Designing a minibinder for a DNA/RNA-binding domain-containing protein

The target is a DNA/RNA-binding domain-containing protein from leotiomyceta, or possibly one domain of it.

Target sequence: MIKQPETRPISQEQLVAEVKGIYAGLVMTESKCIEVDNAQNSASESESDPILNDEKWQALISIHRTLLHEHHDFFLASQHPSASPALQRLASKYAMPARLWRHGIHSFLELLRHRIPESHEHMLTSLYLAYSMMTLLYETVPASEETWIQCLKDLGRNR

Starting binder sequence: SFSAFFRFLRIAAVFSRLLLVDIKEKEEKEEEESGDDDKDERKKGREGFIISALFKAIPQAFKKFKSKIRKLEV

This is the structural model for those sequences.
Amino acid sequence: MIKQPETRPISQEQLVAEVKGIYAGLVMTESKCIEVDNAQNSASESESDPILNDEKWQALISIHRTLLHEHHDFFLASQHPSASPALQRLASKYAMPARLWRHGIHSFLELLRHRIPESHEHMLTSLYLAYSMMTLLYETVPASEETWIQCLKDLGRNR
Amino acid sequence: SFSAFFRFLRIAAVFSRLLLVDIKEKEEKEEEESGDDDKDERKKGREGFIISALFKAIPQAFKKFKSKIRKLEV
Repeated sequence: MIKQPETRPISQEQLVAEVKGIYAGLVMTESKCIEVDNAQNSASESESDPILNDEKWQALISIHRTLLHEHHDFFLASQHPSASPALQRLASKYAMPARLWRHGIHSFLELLRHRIPESHEHMLTSLYLAYSMMTLLYETVPASEETWIQCLKDLGRNR
Repeated sequence: SFSAFFRFLRIAAVFSRLLLVDIKEKEEKEEEESGDDDKDERKKGREGFIISALFKAIPQAFKKFKSKIRKLEV
């Protein structure tokens, strides 16, 4: 016979440390997404409007996808069953759902939209990734359910 | 729990991918503008310098990451 060590509950101090580490990475990724999205908007205002190659599009998709997953990690950790009321308030306190939508999804979809038809395949990929993340958030993070529903509606319009 | 360090490494990899793509894009534009097929030792030397600069930037980025851990007030 046979089994197996039991998993111990995570302490509040460990949860706080986990959430702080997630937030640190999230802020760095968010700042980078804002920077690259702004840089591409500035390039489109110049007389020379460079066409982005497939490698560049994949790198841009990758960093925005990373930001989405960091937000999901943040919501899961702050809403952990052991989380204190202070931890549970962090998502609202730091406006995390709005930041996810604005910087993780909407800004990049606008960049992709302005570069159609060149960006067409990359737009479809990004819509799929955003839709999949919103569905996952809807299923796993009920505290912001109305925000996720509104994001899903907005994504459905943009197909 | 050791997760902060591995979280930083994941982020650094994604940032490095984007930077390397930007460096390649710059070099391709310079080749097109020059018109010569002069892509030998000089370009390898510049790539080596740029790659070395990336490795110098990673420790500085980790310092920033650690300082940002304290920015979230519970």

Every structure and binding effect described here is computed rather than measured.

Problem: Does the substitution E73->R in the starting binder, our first reference, improve predicted binding?

Solution: No, it's roughly neutral, so the reference stays. This loop residue hydrogen-bonds to the target's K93 and Y94 through its backbone. Arginine keeps those bonds, which may explain why reversing the charge matters so little.

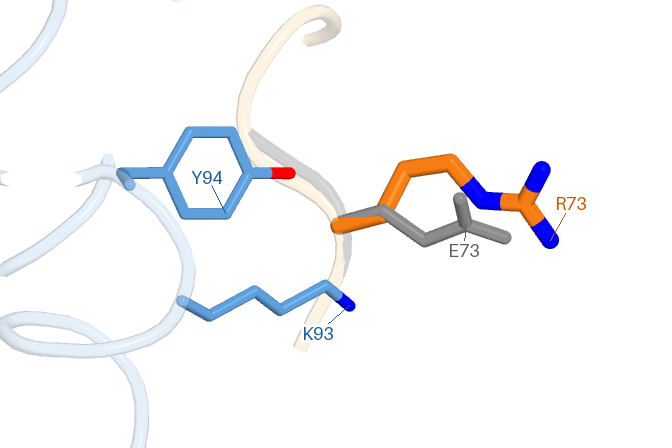
E73->R beside target K93 and Y94, with the old side chain gray, the new one orange and target residues blue. Each close-up shows one of several predicted models, with close polar atoms joined by dashes; only those that persist from model to model count as bonds in the text.

Problem: Would L72->Q make the binder better?

Solution: Probably not; it looks far worse and is dropped. The loop's leucine nestles among the target's V19, K20, Y23, L90 and Y94, whereas glutamine only grazes K20. A polar amide seems poorly suited to this largely hydrophobic pocket. Elsewhere, binder R7 loses its salt bridge to target D73, and binder K68 loses contact with target A24 and V27.

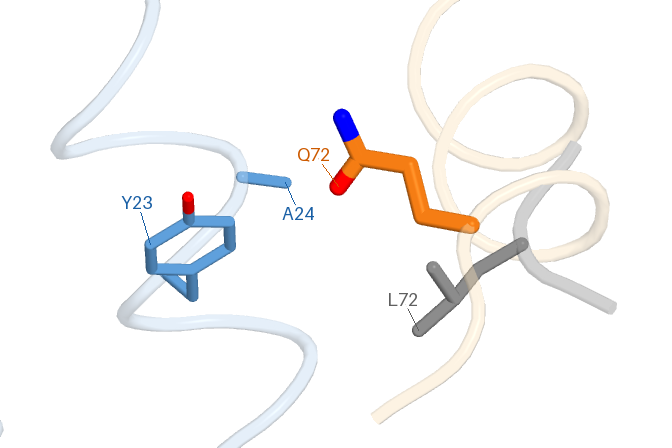
L72->Q near target Y23 and A24, with the old binder laid onto the new pose.

Problem: Could A61->L in the binder weaken the modelled interaction?

Solution: Unlikely; it is predicted to strengthen it, and this candidate becomes the reference. Alanine, on the second helix, hardly reaches target M28. The longer leucine rests against it, plausibly burying more hydrophobic surface. On the first helix, binder V14 gains contact with target T66, while binder I11 loses target E70.

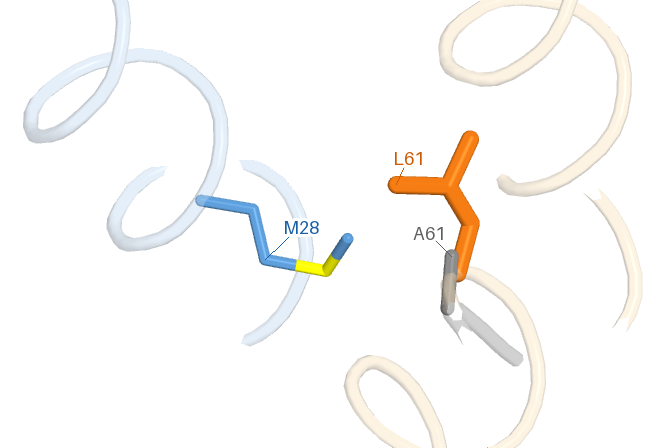
A61->L beside target M28.

Problem: What is the impact of I69->E on this binder's predicted binding strength?

Solution: It is essentially unaffected, and the reference keeps isoleucine. This second-helix residue touches target A24. Glutamate keeps that contact and adds target G21, which binder F65 now also reaches. The position apparently tolerates a charge.

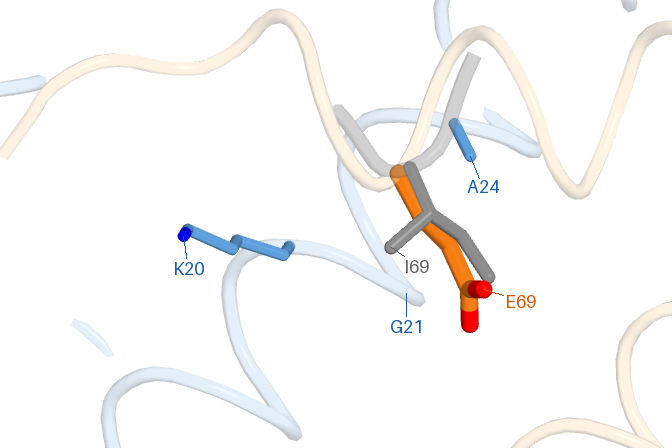
I69->E with target K20, G21 and A24.

Problem: Does E73->D in the binder improve computed binding?

Solution: No, it's about even and is not kept. The shorter aspartate retains the backbone bonds to target K93 and Y94 and adds a salt bridge with K93, while binder V14 loses target T66. Salt bridges compete with water, so a new one may bring little net gain.

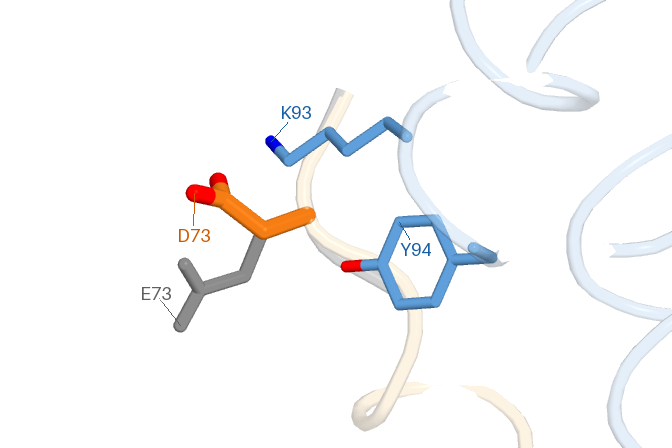
E73->D with target K93 and Y94.

Problem: Would R17->S, V21->D and E73->L together make the binder better?

Solution: Probably not; the candidate looks far worse and is discarded. In the reference's first helix, R17 lies against target Q58 and A59, and V21 against target E55 and K56, while the loop's E73 makes its backbone bonds. The candidate cannot be placed reliably on the target, so its contacts are unknown. Serine may be too short, and aspartate may repel target E55, but no single substitution can be blamed.

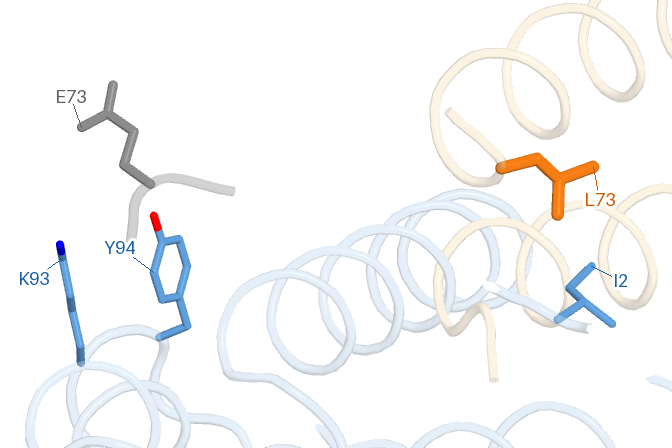
E73->L near target I2, K93 and Y94, with the candidate laid onto the reference's pose.

Problem: Could K64->Q, I69->E and L72->F in the binder weaken the predicted interaction?

Solution: Unlikely; they are expected to strengthen it, and all three enter the reference. Phenylalanine occupies leucine's pocket among target V19, K20, Y23, L90 and Y94, perhaps filling it more fully. On the second helix, Q64 touches target M28 as lysine did, and position 69 trades target A24 for K20.

Binder R7 also gains a salt bridge to target E18, binder F65 and K68 reach target G21 and M28 respectively, and binder E73 loses its backbone bond to target K93. I69->E was neutral alone, which makes the aromatic ring a tempting explanation, but the credit belongs to the combination.

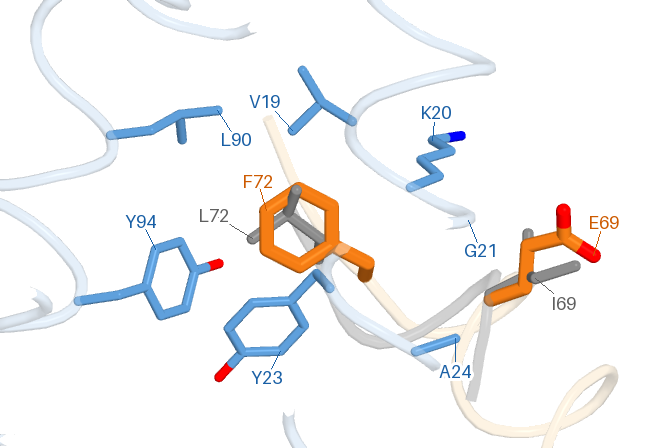
L72->F and I69->E among target V19, K20, G21, Y23, A24, L90 and Y94.

Problem: How does E73->F affect this binder's computed binding strength?

Solution: It hardly changes, so E73 stays. The backbone bond to target Y94 persists, and the ring finds no packing partner. Binder K68 loses target M28 and binder V74 loses a backbone bond to target K93, at no evident cost.

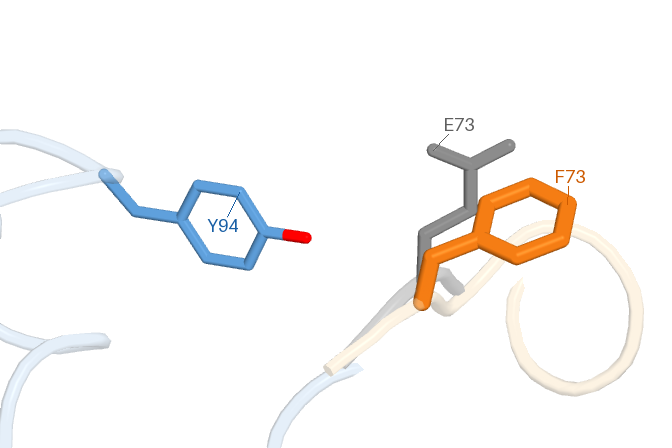
E73->F beside target Y94.

Problem: Does L18->Y in the binder improve predicted binding?

Solution: No, it's roughly neutral, and leucine stays. On the first helix, leucine contacts target K32, A59 and I63. Tyrosine keeps I63 and swaps the others for target V36, K56 and L60. Binder V14 and F15 lose target T66 and I63 respectively, so the larger ring seems to redistribute packing without improving it.

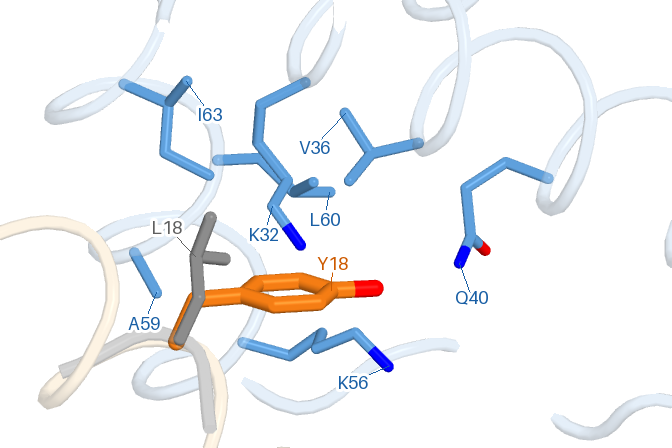
L18->Y among target K32, V36, Q40, K56, A59, L60 and I63.

Problem: Would E25->I, E28->V and F72->L make the binder better?

Solution: Probably not; it looks worse, and the reference holds. On the first helix, I25 gives up glutamate's salt bridge with target K56 to touch target L60, and position 28, previously without a steady partner, meets K56. Leucine contacts the same pocket as phenylalanine. The whole pose shifts: binder R10 and V14 gain contacts, but binder S3 and R7 lose their polar links to target E18. Lost polar pairing and a smaller pocket residue could both contribute.

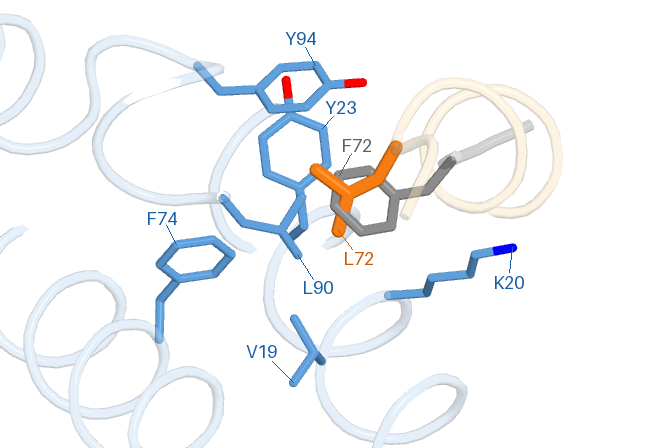
F72->L among target V19, K20, Y23, F74, L90 and Y94.

Problem: Could E25->I, K68->D and F72->L in the binder weaken the modelled interaction?

Solution: Yes, they are predicted to weaken it, and none is kept. Binder I25 touches target K56 but cannot pair with its charge. On the second helix, D68 retains target A24 and V27 but misses M28, while the loop's L72 sits in the usual pocket. This candidate shares E25->I and F72->L with the previous one, casting suspicion on that pair without separating them.

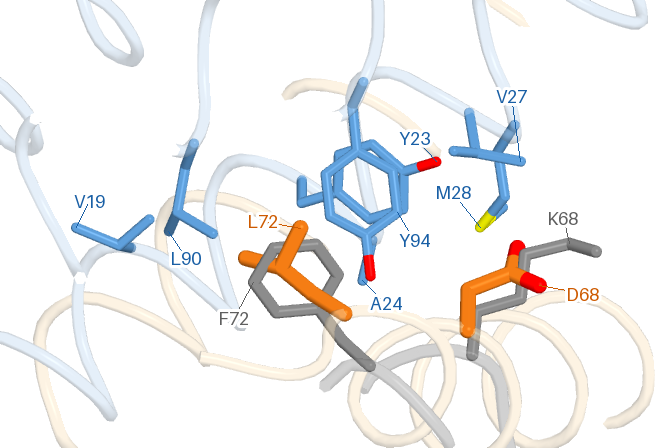
F72->L and K68->D with target V19, Y23, A24, V27, M28, L90 and Y94.

Problem: What does S16->A do to this binder's predicted binding strength?

Solution: It leaves it about the same, and serine stays. Neither side chain at this first-helix position makes lasting contact with the target, so the interface probably has little to gain or lose.

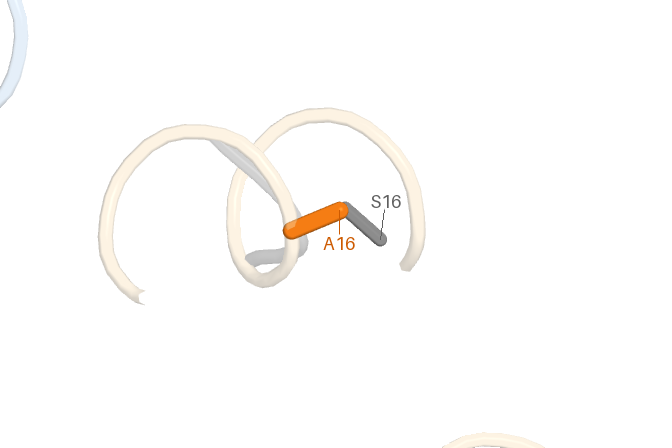
S16->A, with no target residue close enough to draw.

Problem: Does E73->D improve computed binding in the current reference?

Solution: No, it's neutral again and is set aside. Aspartate preserves the backbone bond to target Y94, this time without a salt bridge, and neighbouring binder V74 loses contact with target A86.

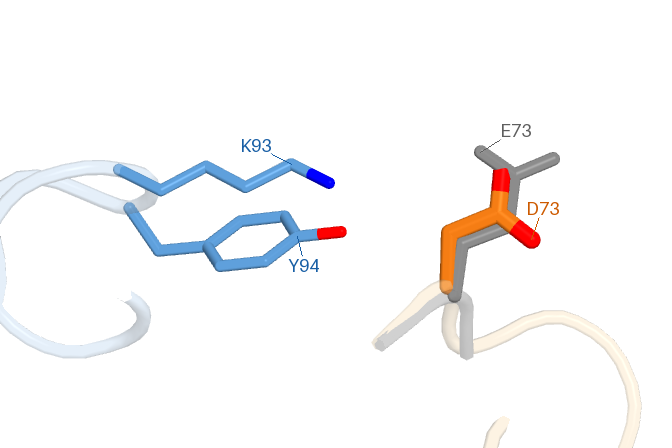
E73->D near target K93 and Y94.

Problem: Would R17->Y, L18->M and V74->I make the binder better?

Solution: Probably not; it looks unchanged, so the reference stands. On the first helix, Y17 keeps target A59 and exchanges Q58 for S62, while M18 keeps target A59 and I63 but loses K32. At the binder's tip, I74 holds target V16, A86 and L87 but loses L90. These sites seem to accept other side chains with ample nonpolar surface, though opposing effects could be cancelling.

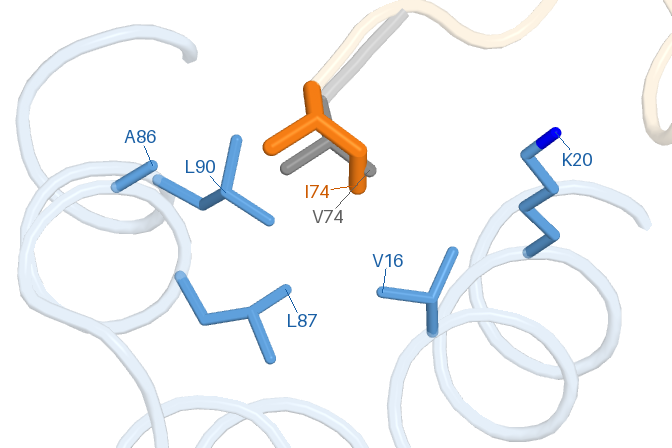
V74->I among target V16, K20, A86, L87 and L90.

Problem: Could F15->M, E69->D and E73->D in the binder weaken the predicted interaction?

Solution: Yes, the expected loss is large, and the candidate is dropped. On the first helix, F15 spans target M28, T29, K32 and I63, whereas methionine reaches only K32 and I63. Binder D69 adds a hydrogen bond to target G21's backbone, and binder D73 gains a salt bridge to target K93, which loses its bond to binder V74. Since E73->D alone is neutral, the missing ring is a plausible cause, although E69->D or the combination may contribute.

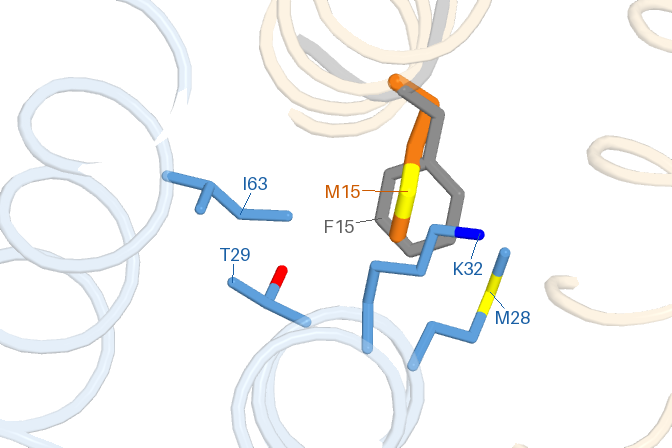
F15->M with target M28, T29, K32 and I63.

Problem: What is the impact of F65->Y, F72->Y and V74->I on this binder's modelled binding strength?

Solution: It is predicted to decrease, so the reference is retained. Binder Y72 keeps target Y23 but leaves V19, K20, L90 and Y94 for A24 and V27, perhaps because its hydroxyl is costly to bury. On the second helix, Y65 hydrogen-bonds to the backbone of target G21, where phenylalanine simply rested. Binder I74 trades target A86 for K20 and loses its backbone bond to target K93. The displaced ring is suggestive, but its effect is not isolated.

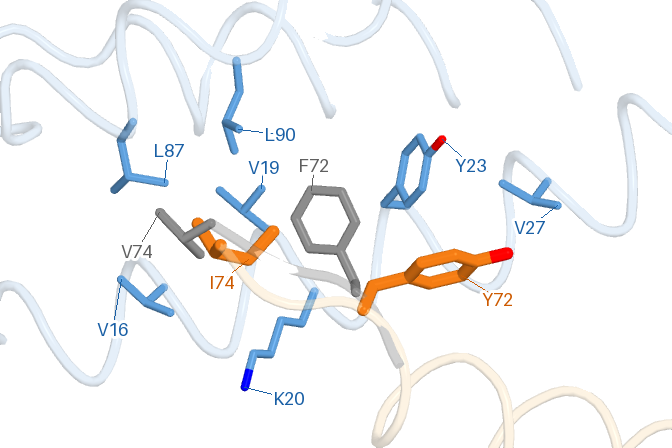
V74->I and F72->Y among target V16, V19, K20, Y23, V27, L87 and L90.

Problem: Does E73->L alone improve the binder's predicted binding?

Solution: No, it's roughly neutral, and glutamate stays. Leucine makes the same backbone bond to target Y94. This hints that the earlier large loss involving E73->L came from R17->S, V21->D or both, although the reference has since changed.

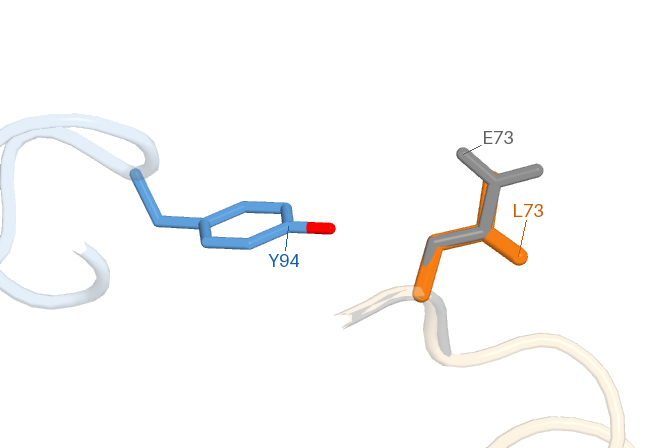
E73->L beside target Y94.

Problem: Would Q64->M make the binder better?

Solution: Probably not; it looks much the same and is not adopted. Methionine leans on target M28 just as glutamine does, while binder K68 loses its contact there. A more hydrophobic side chain at this second-helix position appears to add little.

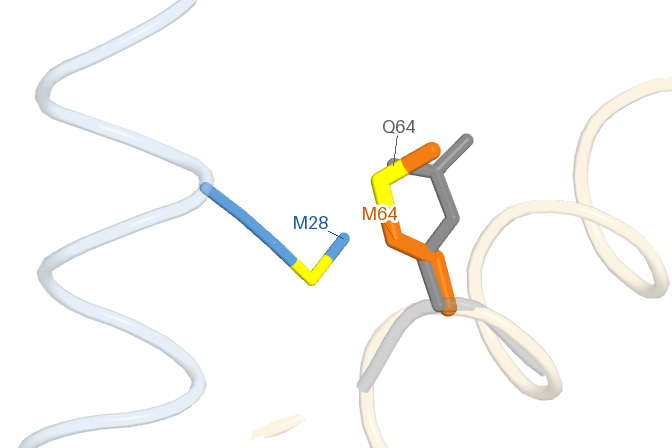
Q64->M beside target M28.

The best design overall carries A61->L, K64->Q, I69->E and L72->F. It is predicted to bind far better than the start, and its interface is modelled with confidence.

Final binder sequence: SFSAFFRFLRIAAVFSRLLLVDIKEKEEKEEEESGDDDKDERKKGREGFIISALFKAIPQLFKQFKSKERKFEV

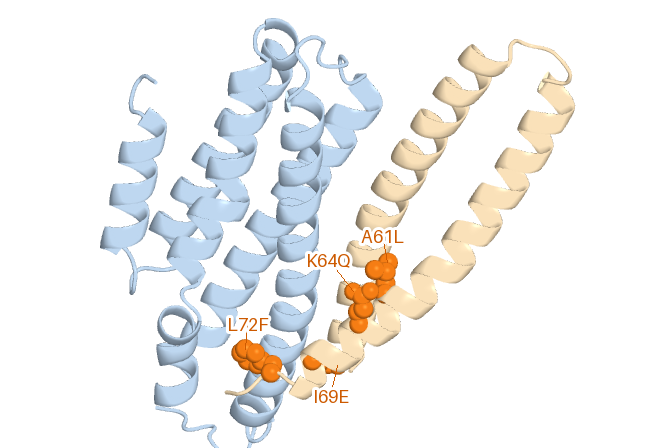
The final complex, with the target pale blue, the binder pale orange and side chains that differ from the start as orange spheres.

The predictions favor a hydrophobic side chain at binder position 72, in the pocket formed by target V19, K20, Y23, L90 and Y94. Phenylalanine features in the best design and leucine also fits. They favor leucine over alanine at binder position 61, covering target M28 alongside binder F65. Less directly, combined substitutions support keeping the binder's aromatic F15, side chains that can pack at 17 and 21, and an acidic E25 opposite target K56. Binder position 73 seems to work through its backbone, and positions 16, 18, 64 and 69 tolerate the single substitutions tried.

The clearest thing to avoid is polar glutamine at binder position 72. The predictions also argue, more tentatively, against tyrosine there, against removing the ring at 15, and against pairing a small polar residue at 17 with an acid at 21.